Interviewer: The target is an archaeal Trm112 family protein: MCKLKYRLMDILACPMCRNFPLRLIVFSRDSRYSVKETMRCELYCSYHDGLIEQLKETNCKECYSFEITDGLLICQRCGRWYAIIDEIPIMLPDNFRDRKREREFVERWGDKIPPEILKTLSME

The starting antibody Fv, numbered sequentially along each chain, is: VH: QVQLQQSRAELARPGASVKMSCKASGYEDEAYMMQWVKQRPGQALEWIGYIWLNIDMKKNNQKFKDKATLTADKSSSTAYMQLSSLTSDDSAVYYCARYAPDKSYWGQGTTLTVSS VL: DIVLTQSPAILSVTPGDSVSLSCRASQSIRNFLHWYQQRSHESPRLLITYTSTLASGIPSRFSGNGSGTDFTLNINSVETEDFGMYFCQQTYKVPRTFGGGTKLEIK

The predicted pose of the binder on its target:
Amino acid sequence: MCKLKYRLMDILACPMCRNFPLRLIVFSRDSRYSVKETMRCELYCSYHDGLIEQLKETNCKECYSFEITDGLLICQRCGRWYAIIDEIPIMLPDNFRDRKREREFVERWGDKIPPEILKTLSME
Amino acid sequence: QVQLQQSRAELARPGASVKMSCKASGYEDEAYMMQWVKQRPGQALEWIGYIWLNIDMKKNNQKFKDKATLTADKSSSTAYMQLSSLTSDDSAVYYCARYAPDKSYWGQGTTLTVSS
Amino acid sequence: DIVLTQSPAILSVTPGDSVSLSCRASQSIRNFLHWYQQRSHESPRLLITYTSTLASGIPSRFSGNGSGTDFTLNINSVETEDFGMYFCQQTYKVPRTFGGGTKLEIK
Repeated sequence: MCKLKYRLMDILACPMCRNFPLRLIVFSRDSRYSVKETMRCELYCSYHDGLIEQLKETNCKECYSFEITDGLLICQRCGRWYAIIDEIPIMLPDNFRDRKREREFVERWGDKIPPEILKTLSME
Repeated sequence: QVQLQQSRAELARPGASVKMSCKASGYEDEAYMMQWVKQRPGQALEWIGYIWLNIDMKKNNQKFKDKATLTADKSSSTAYMQLSSLTSDDSAVYYCARYAPDKSYWGQGTTLTVSS
Repeated sequence: DIVLTQSPAILSVTPGDSVSLSCRASQSIRNFLHWYQQRSHESPRLLITYTSTLASGIPSRFSGNGSGTDFTLNINSVETEDFGMYFCQQTYKVPRTFGGGTKLEIK
């Protein structure tokens, strides 16, 4: 029902340290038809990976044509990461994290997982 | 350029054990998943399991849980597979493989022959 | 375990023909399907990853499509170097099973 767009990253912050923006890595996305209406991001454009104030142009029609299905969100301040699974960002505080789900996610996407994320798993 | 170099062909008797290796070179990564695959002559590929070289994650195909033991040595970038209680069904070529974002790297294969 | 069924088992063609190879999963694996080529006496080589993404260095005559349970590898205008075995693999769940293979051979 709810389709995950790049623009959502303009309002997401780390649930633990509140750092913004989060680094987005897209593992899988769907393409859609042309879009009729778009909304430019206010602070951070995750599609172009830049602050709005520093970008000359944004291709919001192209950006809105994608729906993110799976990926990774990384807090660059504290190093925590959060999976995107089937269009849902799993933005849980530490005490609610599901280690089994996280290991299954890493196992499933293994070849796409950045090495720095794997280090955080080994430090447990 | 990433390369996976596997150990030499093995000849073994039924009931013995063998340990083969897969050494990675040309890598800059600190961690990666190494997979092991079996292929009997003229047959399909069989997935044996995986091991991550520097995190505590490994898993065997249930079919191989008592047959294959996966280990790794991070300091030498080498993965190992030990096959135990060998039978003629274990005669095959064994591959190690690692994935990168848009390609995979495969070792040259280690041939195991089990004969009485 | 997720079973991958490849068809046909053997496909005999003349260079220049275009062909499609099928891989069917026993349950949905979303887009977690990868295609490999294996020439005689060689290690497998990745052709297509995640259903439709062409692997680095693979000619564009190879393409993949499908989703869920039904997947296809397409080879447009087969070349003599394309003969050999083709395998699909799923990485949705452990064990990361392979299909039985399709042999592409010269007619």

Designer: All structures and binding effects discussed here are computed predictions, not measurements.

Interviewer: The first mutant is VH Glu30Asn + VH Ala100Tyr + VL Val94Tyr. VH Glu30 has no lasting contact, VH Ala100 grazes target Asp111, and VL Val94 rests against target Glu107. What happens?

Designer: Predicted affinity falls sharply, and the complex cannot be modelled reliably. Two tyrosines replacing small residues may crowd the interface.

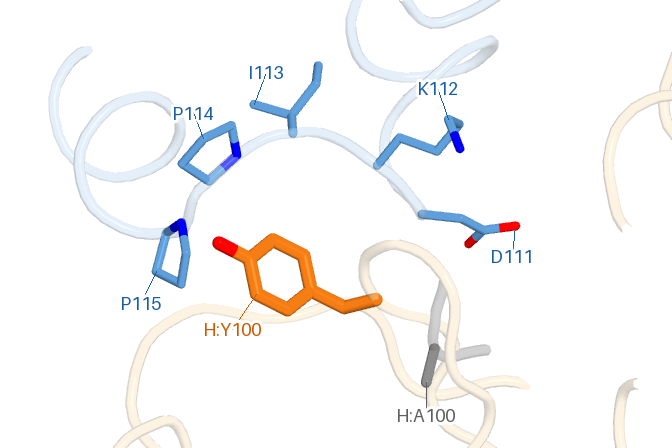
VH Ala100Tyr near target Asp111 to Pro115, with the old side chain gray, the new one orange and target residues blue. Dashes in these pictures mark polar contacts in a single prediction; the discussion ignores those that don't recur across predictions.

Interviewer: What about VH Asp56Leu + VH Lys59Arg + VL Tyr92Phe? The VH residues brush target Arg103 and Glu107 respectively, while VL Tyr92 lies against target Arg108 with a backbone hydrogen bond.

Designer: That is predicted to weaken binding. VL Phe92 keeps both interactions and VH Arg59 gains a salt bridge to Glu107, but the pose shifts and VH Ile55 trades target Leu118 for Met123. The shift may outweigh the new bridge.

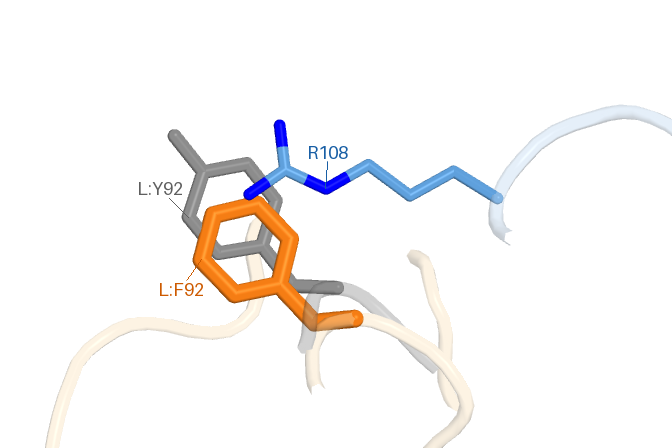
VL Tyr92Phe beside target Arg108.

Interviewer: Next is VH Asp29Trp + VH Met33His + VH Tyr50Lys. VH Asp29 has no regular partner, VH Met33 skims target Glu107, and VH Tyr50 leans on that glutamate and hydrogen-bonds to it.

Designer: Predicted affinity is much lower, with no dependable pose. Lysine complements the charge, but may be a poor substitute for a rigid ring holding a hydroxyl in place.

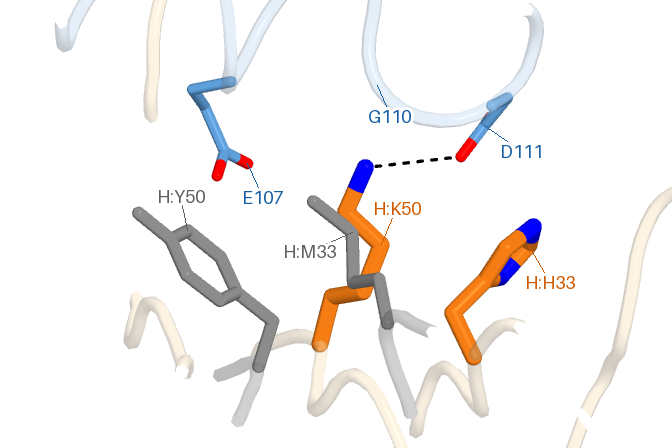
VH Tyr50Lys and VH Met33His with target Glu107, Gly110 and Asp111.

Interviewer: And VL Arg30Leu + VL Thr91Glu + VL Tyr92Met? VL Arg30 forms a salt bridge with target Asp70; VL Thr91 touches target Arg108 lightly, and VL Tyr92 more fully.

Designer: These are expected to hurt badly, and the binder's placement becomes uncertain. Leucine cannot make that salt bridge, which is one plausible cause.

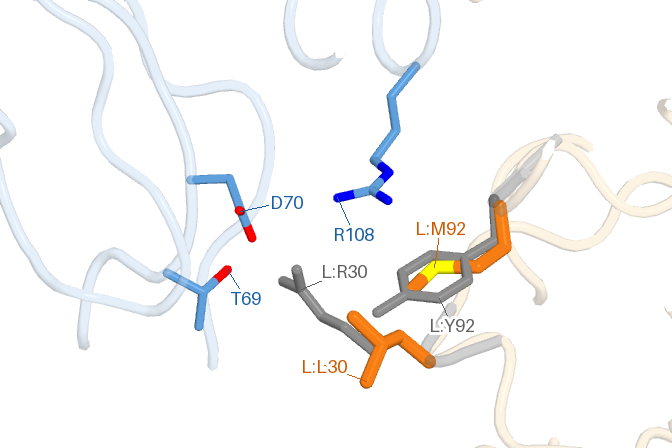
VL Arg30Leu and VL Tyr92Met, laid onto the earlier pose, with target Thr69, Asp70 and Arg108.

Interviewer: Consider VH Lys59Asn + VL Tyr92Glu + VL Lys93Glu. The lysines just reach target Glu107 and Arg108 respectively, and the tyrosine sits against Arg108.

Designer: Predicted affinity decreases steeply, with no trustworthy complex. Acids near an arginine look attractive, but probably do not make up for the lost ring.

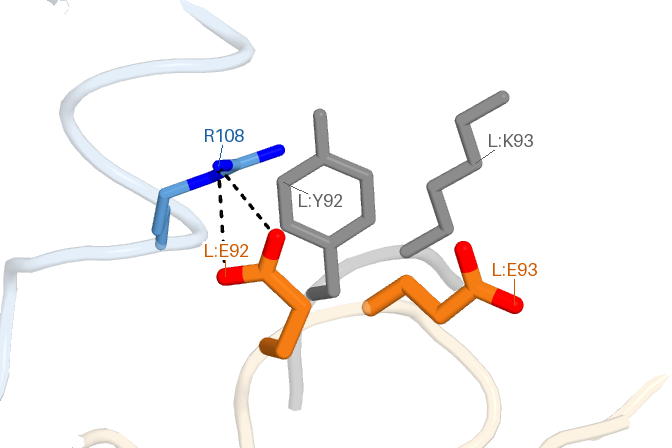
VL Tyr92Glu and VL Lys93Glu near target Arg108.

Interviewer: How about VH Asp56Glu + VL Phe32Arg? The aspartate grazes target Arg103, and the phenylalanine nestles against target Arg108 and Trp109.

Designer: The pair is predicted to weaken binding greatly, leaving the pose unresolved. Putting another positive charge beside Arg108 may be the problem.

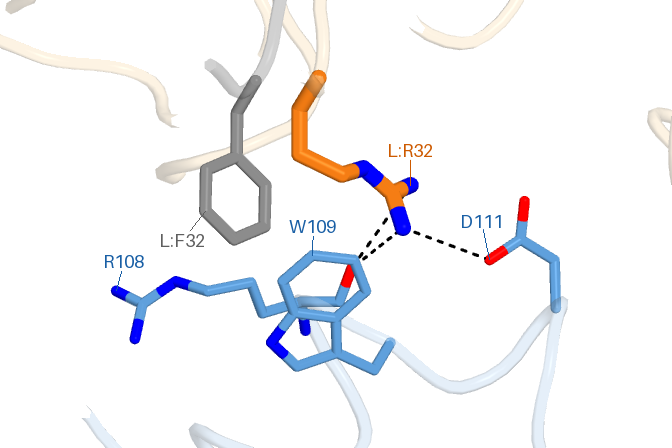
VL Phe32Arg with target Arg108, Trp109 and Asp111.

Interviewer: Then VH Asn54His + VH Ile55Asn, in CDR-H2. VH Asn54 makes no consistent contact, while VH Ile55 rests on target Leu118 and Ser122.

Designer: Predicted affinity is far lower, and no convincing pose emerges. A polar asparagine likely suits the leucine's surface poorly, so the starting design remains the working design.

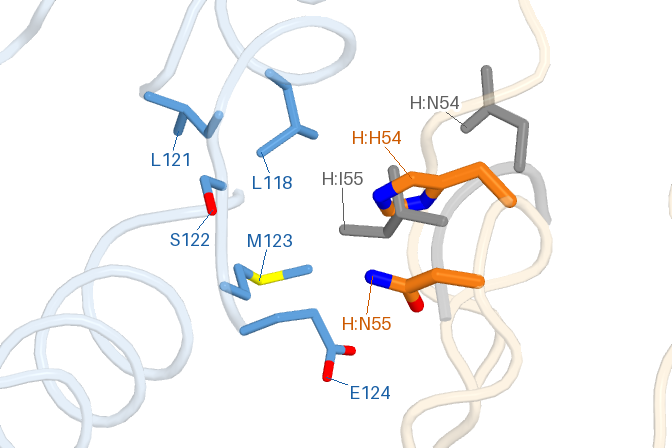
VH Ile55Asn and VH Asn54His near target Leu118 and Leu121 to Glu124.

Interviewer: What does VL Asn31Ile do? This CDR-L1 asparagine only brushes target Ser28.

Designer: Predicted affinity rises greatly, and this becomes the working design. The isoleucine lightly touches Ser28 and target Trp109. Elsewhere, VH Met33 gains a backbone hydrogen bond and VH Arg98 a salt bridge, both to target Asp111, and VH Lys59 meets target Glu107 as VL Val94 leaves it. A nonpolar group near the tryptophan may seat the binder better, though its own contacts hardly explain so large a gain.

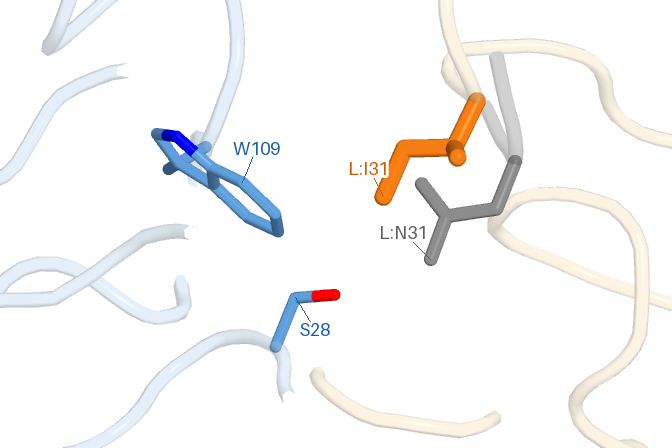
VL Asn31Ile with target Ser28 and Trp109.

Interviewer: Now VL Arg30Ser. In the working design, this arginine forms salt bridges with target Asp70 and Asp86.

Designer: This single replacement is expected to hurt severely. Serine holds no stable contact, presumably because it lacks both the reach and the charge for those two acids.

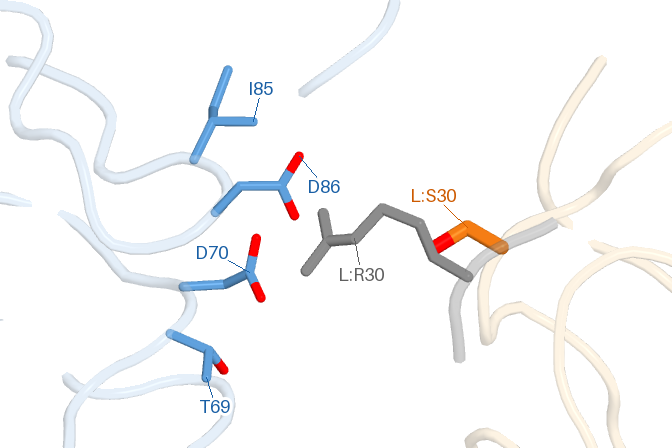
VL Arg30Ser with target Thr69, Asp70, Ile85 and Asp86.

Interviewer: And VH Ala100His + VL Phe32Pro? The alanine skims target Asp111, and the phenylalanine covers target Arg108 and Trp109.

Designer: Predicted affinity falls a long way. VL Pro32 keeps only Trp109, VH His100 finds no partner, and VH Met33 and VH Arg98 lose their bonds to Asp111. Proline may distort CDR-L1 as well as giving up Arg108.

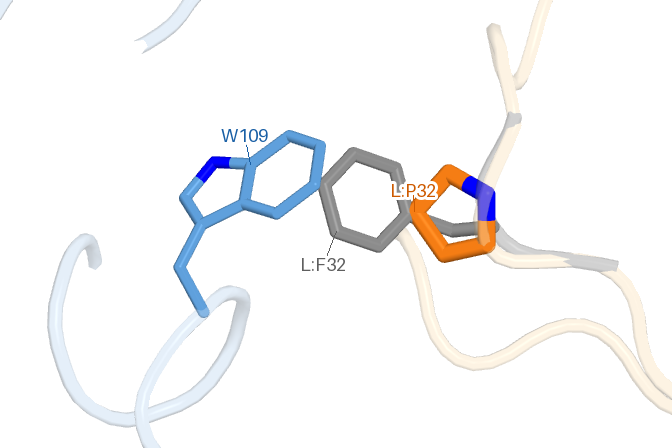
VL Phe32Pro beside target Trp109, with the old binder laid onto the new pose.

Interviewer: Take VH Tyr99His + VL Arg30Ser + VL Phe32Asn. The tyrosine grazes target Asp111, the arginine pairs with target Asp70 and Asp86, and the phenylalanine contacts target Arg108 and Trp109.

Designer: Predicted affinity is lower. VH His99 still grazes Asp111, while VL Asn32 lies against Trp109 and hydrogen-bonds to the Arg108 backbone. The missing salt bridges are the likely cost. The drop is smaller than with VL Arg30Ser alone, so the other replacements may partly compensate.

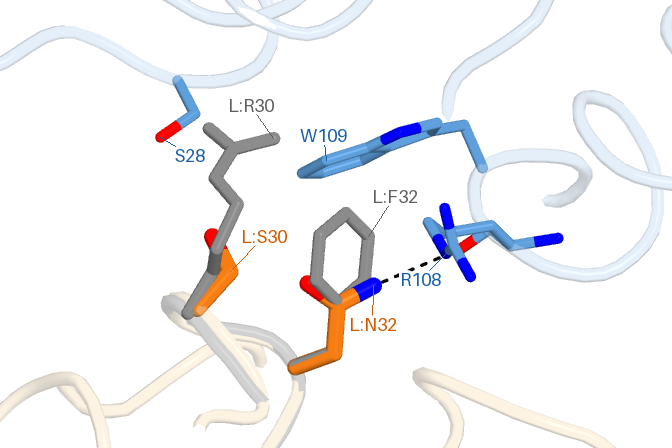
VL Arg30Ser and VL Phe32Asn with target Ser28, Arg108 and Trp109, the old binder laid onto the new pose.

Interviewer: What of VH Tyr50His + VL Arg30Tyr + VL Phe32Leu? These change the residues bonded to target Glu107, bridging target Asp70 and Asp86, and covering target Arg108 and Trp109.

Designer: They are predicted to weaken binding substantially. VH His50 loses Glu107, VL Tyr30 hydrogen-bonds to Asp70 but misses Asp86, and VL Leu32 retains only Arg108. Thinning three anchors at once probably explains it.

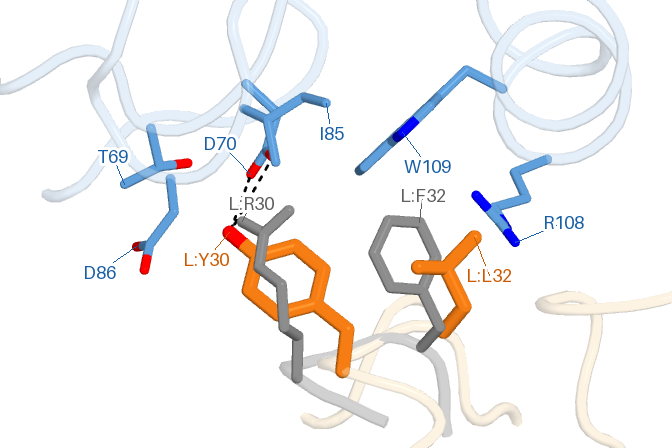
VL Arg30Tyr and VL Phe32Leu with target Asp70, Asp86, Arg108 and Trp109.

Interviewer: Next, VH Tyr32Asn + VL Tyr92Thr. The first tyrosine brushes target Asp111; the second has its ring contact and backbone hydrogen bond with target Arg108.

Designer: Predicted affinity decreases. VH Asn32 sits clear of the target, and VL Thr92 keeps the hydrogen bond but loses the packing. That suggests the backbone bond alone is not enough, although either missing ring could matter.

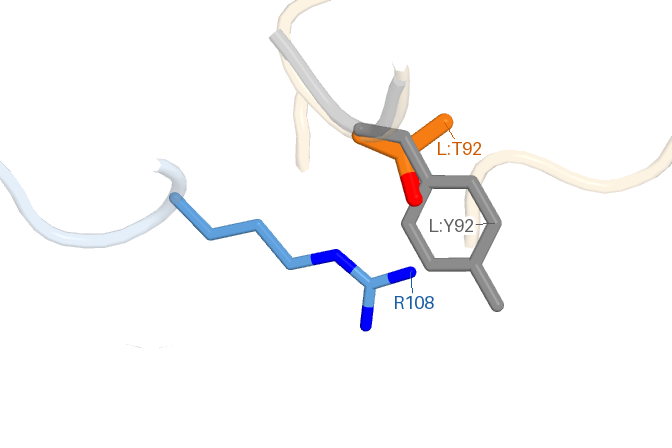
VL Tyr92Thr beside target Arg108.

Interviewer: How does VH Tyr99His + VH Ala100His fare? Both CDR-H3 residues have only glancing contact with target Asp111.

Designer: The pair is expected to help, and joins the working design. VH His99 settles against target Gly110, and its backbone hydrogen-bonds to that of Asp111, which VH His100 merely skims. VH Met33 gains contact with target Glu107 and Gly110. The smaller ring at VH 99 may allow a closer approach, but neither histidine is tested alone.

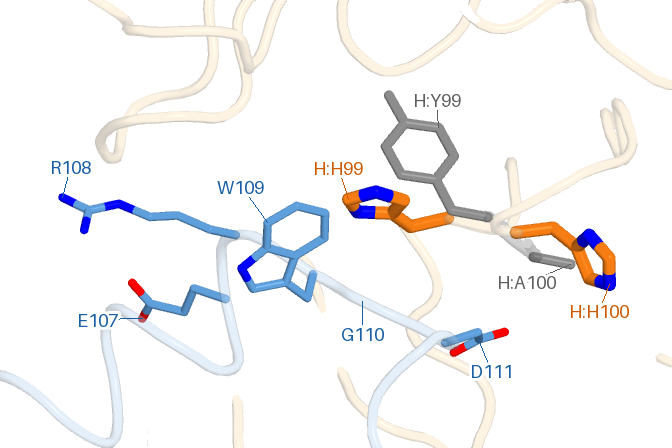
VH Tyr99His and VH Ala100His with target Glu107 to Asp111.

Interviewer: Then VH Ala31Leu + VH Asn54His + VH Pro101Asp. The alanine lightly touches target Asp111, Pro115 and Leu118, the asparagine grazes Pro115, and the proline presses against Asp111 and target Lys112.

Designer: Predicted affinity falls. VH Asp101 gains a salt bridge to Lys112 and a backbone bond to Asp111, and VH His54 reaches target Lys119. However, VH Leu31 makes no lasting contact, and VH Met33 loses target Glu107, Gly110 and Asp111. That lost fit may outweigh the new bonds.

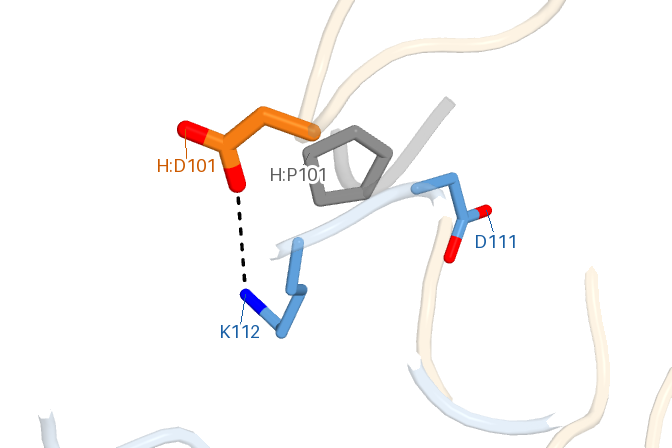
VH Pro101Asp with target Asp111 and Lys112.

Interviewer: And VH Asn54His + VH Ile55Phe + VL Phe32Asn? The asparagine brushes target Pro115, the isoleucine lies on target Leu118 and Ser122, and the phenylalanine meets target Arg108 and Trp109.

Designer: Predicted affinity increases, and all three enter the working design. VH Phe55 spreads across target Val106, Leu118, Leu121 and Met123, a hydrophobic patch that should suit a large ring. VH His54 hydrogen-bonds to the Leu118 and Leu121 backbones, and VH Asp29 gains a salt bridge to target Lys119, although VH Met33 loses its contacts. VL Asn32 bonds to the Arg108 backbone while staying against Trp109. Both VH His54 and VL Asn32 also occur in losing mutants, so context seems to matter.

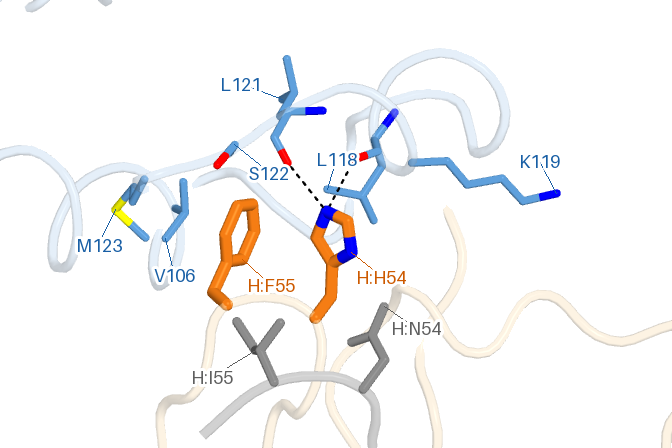
VH Ile55Phe and VH Asn54His with target Val106, Leu118, Lys119, Leu121 and Met123, the old binder laid onto the new pose.

Interviewer: What about VH Tyr50Leu + VH His100Gln + VL Ile31Arg? The tyrosine bonds to target Glu107, the histidine skims target Asp111, and the isoleucine now fits against target Ser28 and Trp109.

Designer: Predicted affinity is much lower. VH Gln100 still skims Asp111, but VH Leu50 and VL Arg31 both disengage, and the salt bridge to target Lys119 disappears. Losing the hydroxyl and the nonpolar contact probably both contribute.

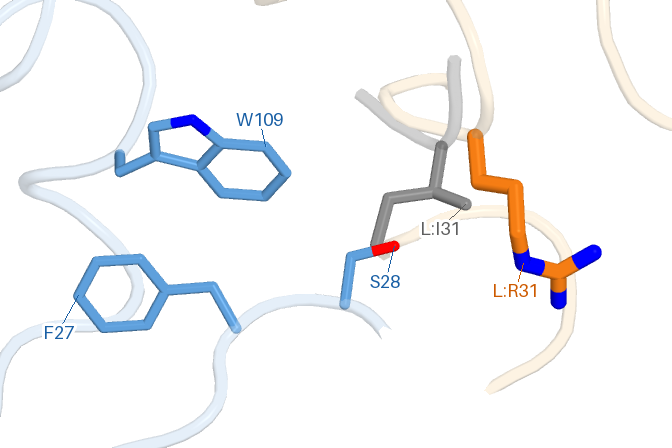
VL Ile31Arg with target Phe27, Ser28 and Trp109.

Interviewer: Which design comes out best overall?

Designer: The one carrying VH Asn54His + VH Ile55Phe + VH Tyr99His + VH Ala100His + VL Asn31Ile + VL Phe32Asn. Its predicted affinity is far higher than at the start, and its interface is modelled with confidence.

Its sequence is: VH: QVQLQQSRAELARPGASVKMSCKASGYEDEAYMMQWVKQRPGQALEWIGYIWLHFDMKKNNQKFKDKATLTADKSSSTAYMQLSSLTSDDSAVYYCARHHPDKSYWGQGTTLTVSS VL: DIVLTQSPAILSVTPGDSVSLSCRASQSIRINLHWYQQRSHESPRLLITYTSTLASGIPSRFSGNGSGTDFTLNINSVETEDFGMYFCQQTYKVPRTFGGGTKLEIK

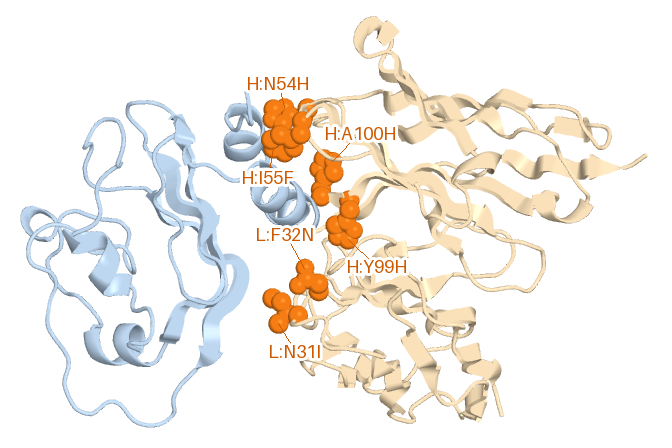
The final complex, with the target pale blue, the binder pale orange and side chains that differ from the start as orange spheres.

Interviewer: So what does this target want from a binder?

Designer: The predictions favor a long, positive arginine at VL 30 for target Asp70 and Asp86, and a nonpolar isoleucine at VL 31 beside target Ser28 and Trp109. These two have the clearest support, from single replacements.

On the evidence of combined mutants, they favor tyrosines at VH 50 for target Glu107 and at VL 92 for target Arg108, with a VL 32 side chain, phenylalanine or asparagine, that engages both Arg108 and Trp109. They also favor a large hydrophobic ring at VH 55 against target Val106, Leu118, Leu121 and Met123, a histidine at VH 54 bonding to the nearby backbone, and histidines at VH 99 and 100 near target Asp111.

They argue against removing the charge at VL 30, making VH 55 polar, or putting arginine or proline at VL 32. Adding a salt bridge at the expense of an existing close fit also looks like a poor trade.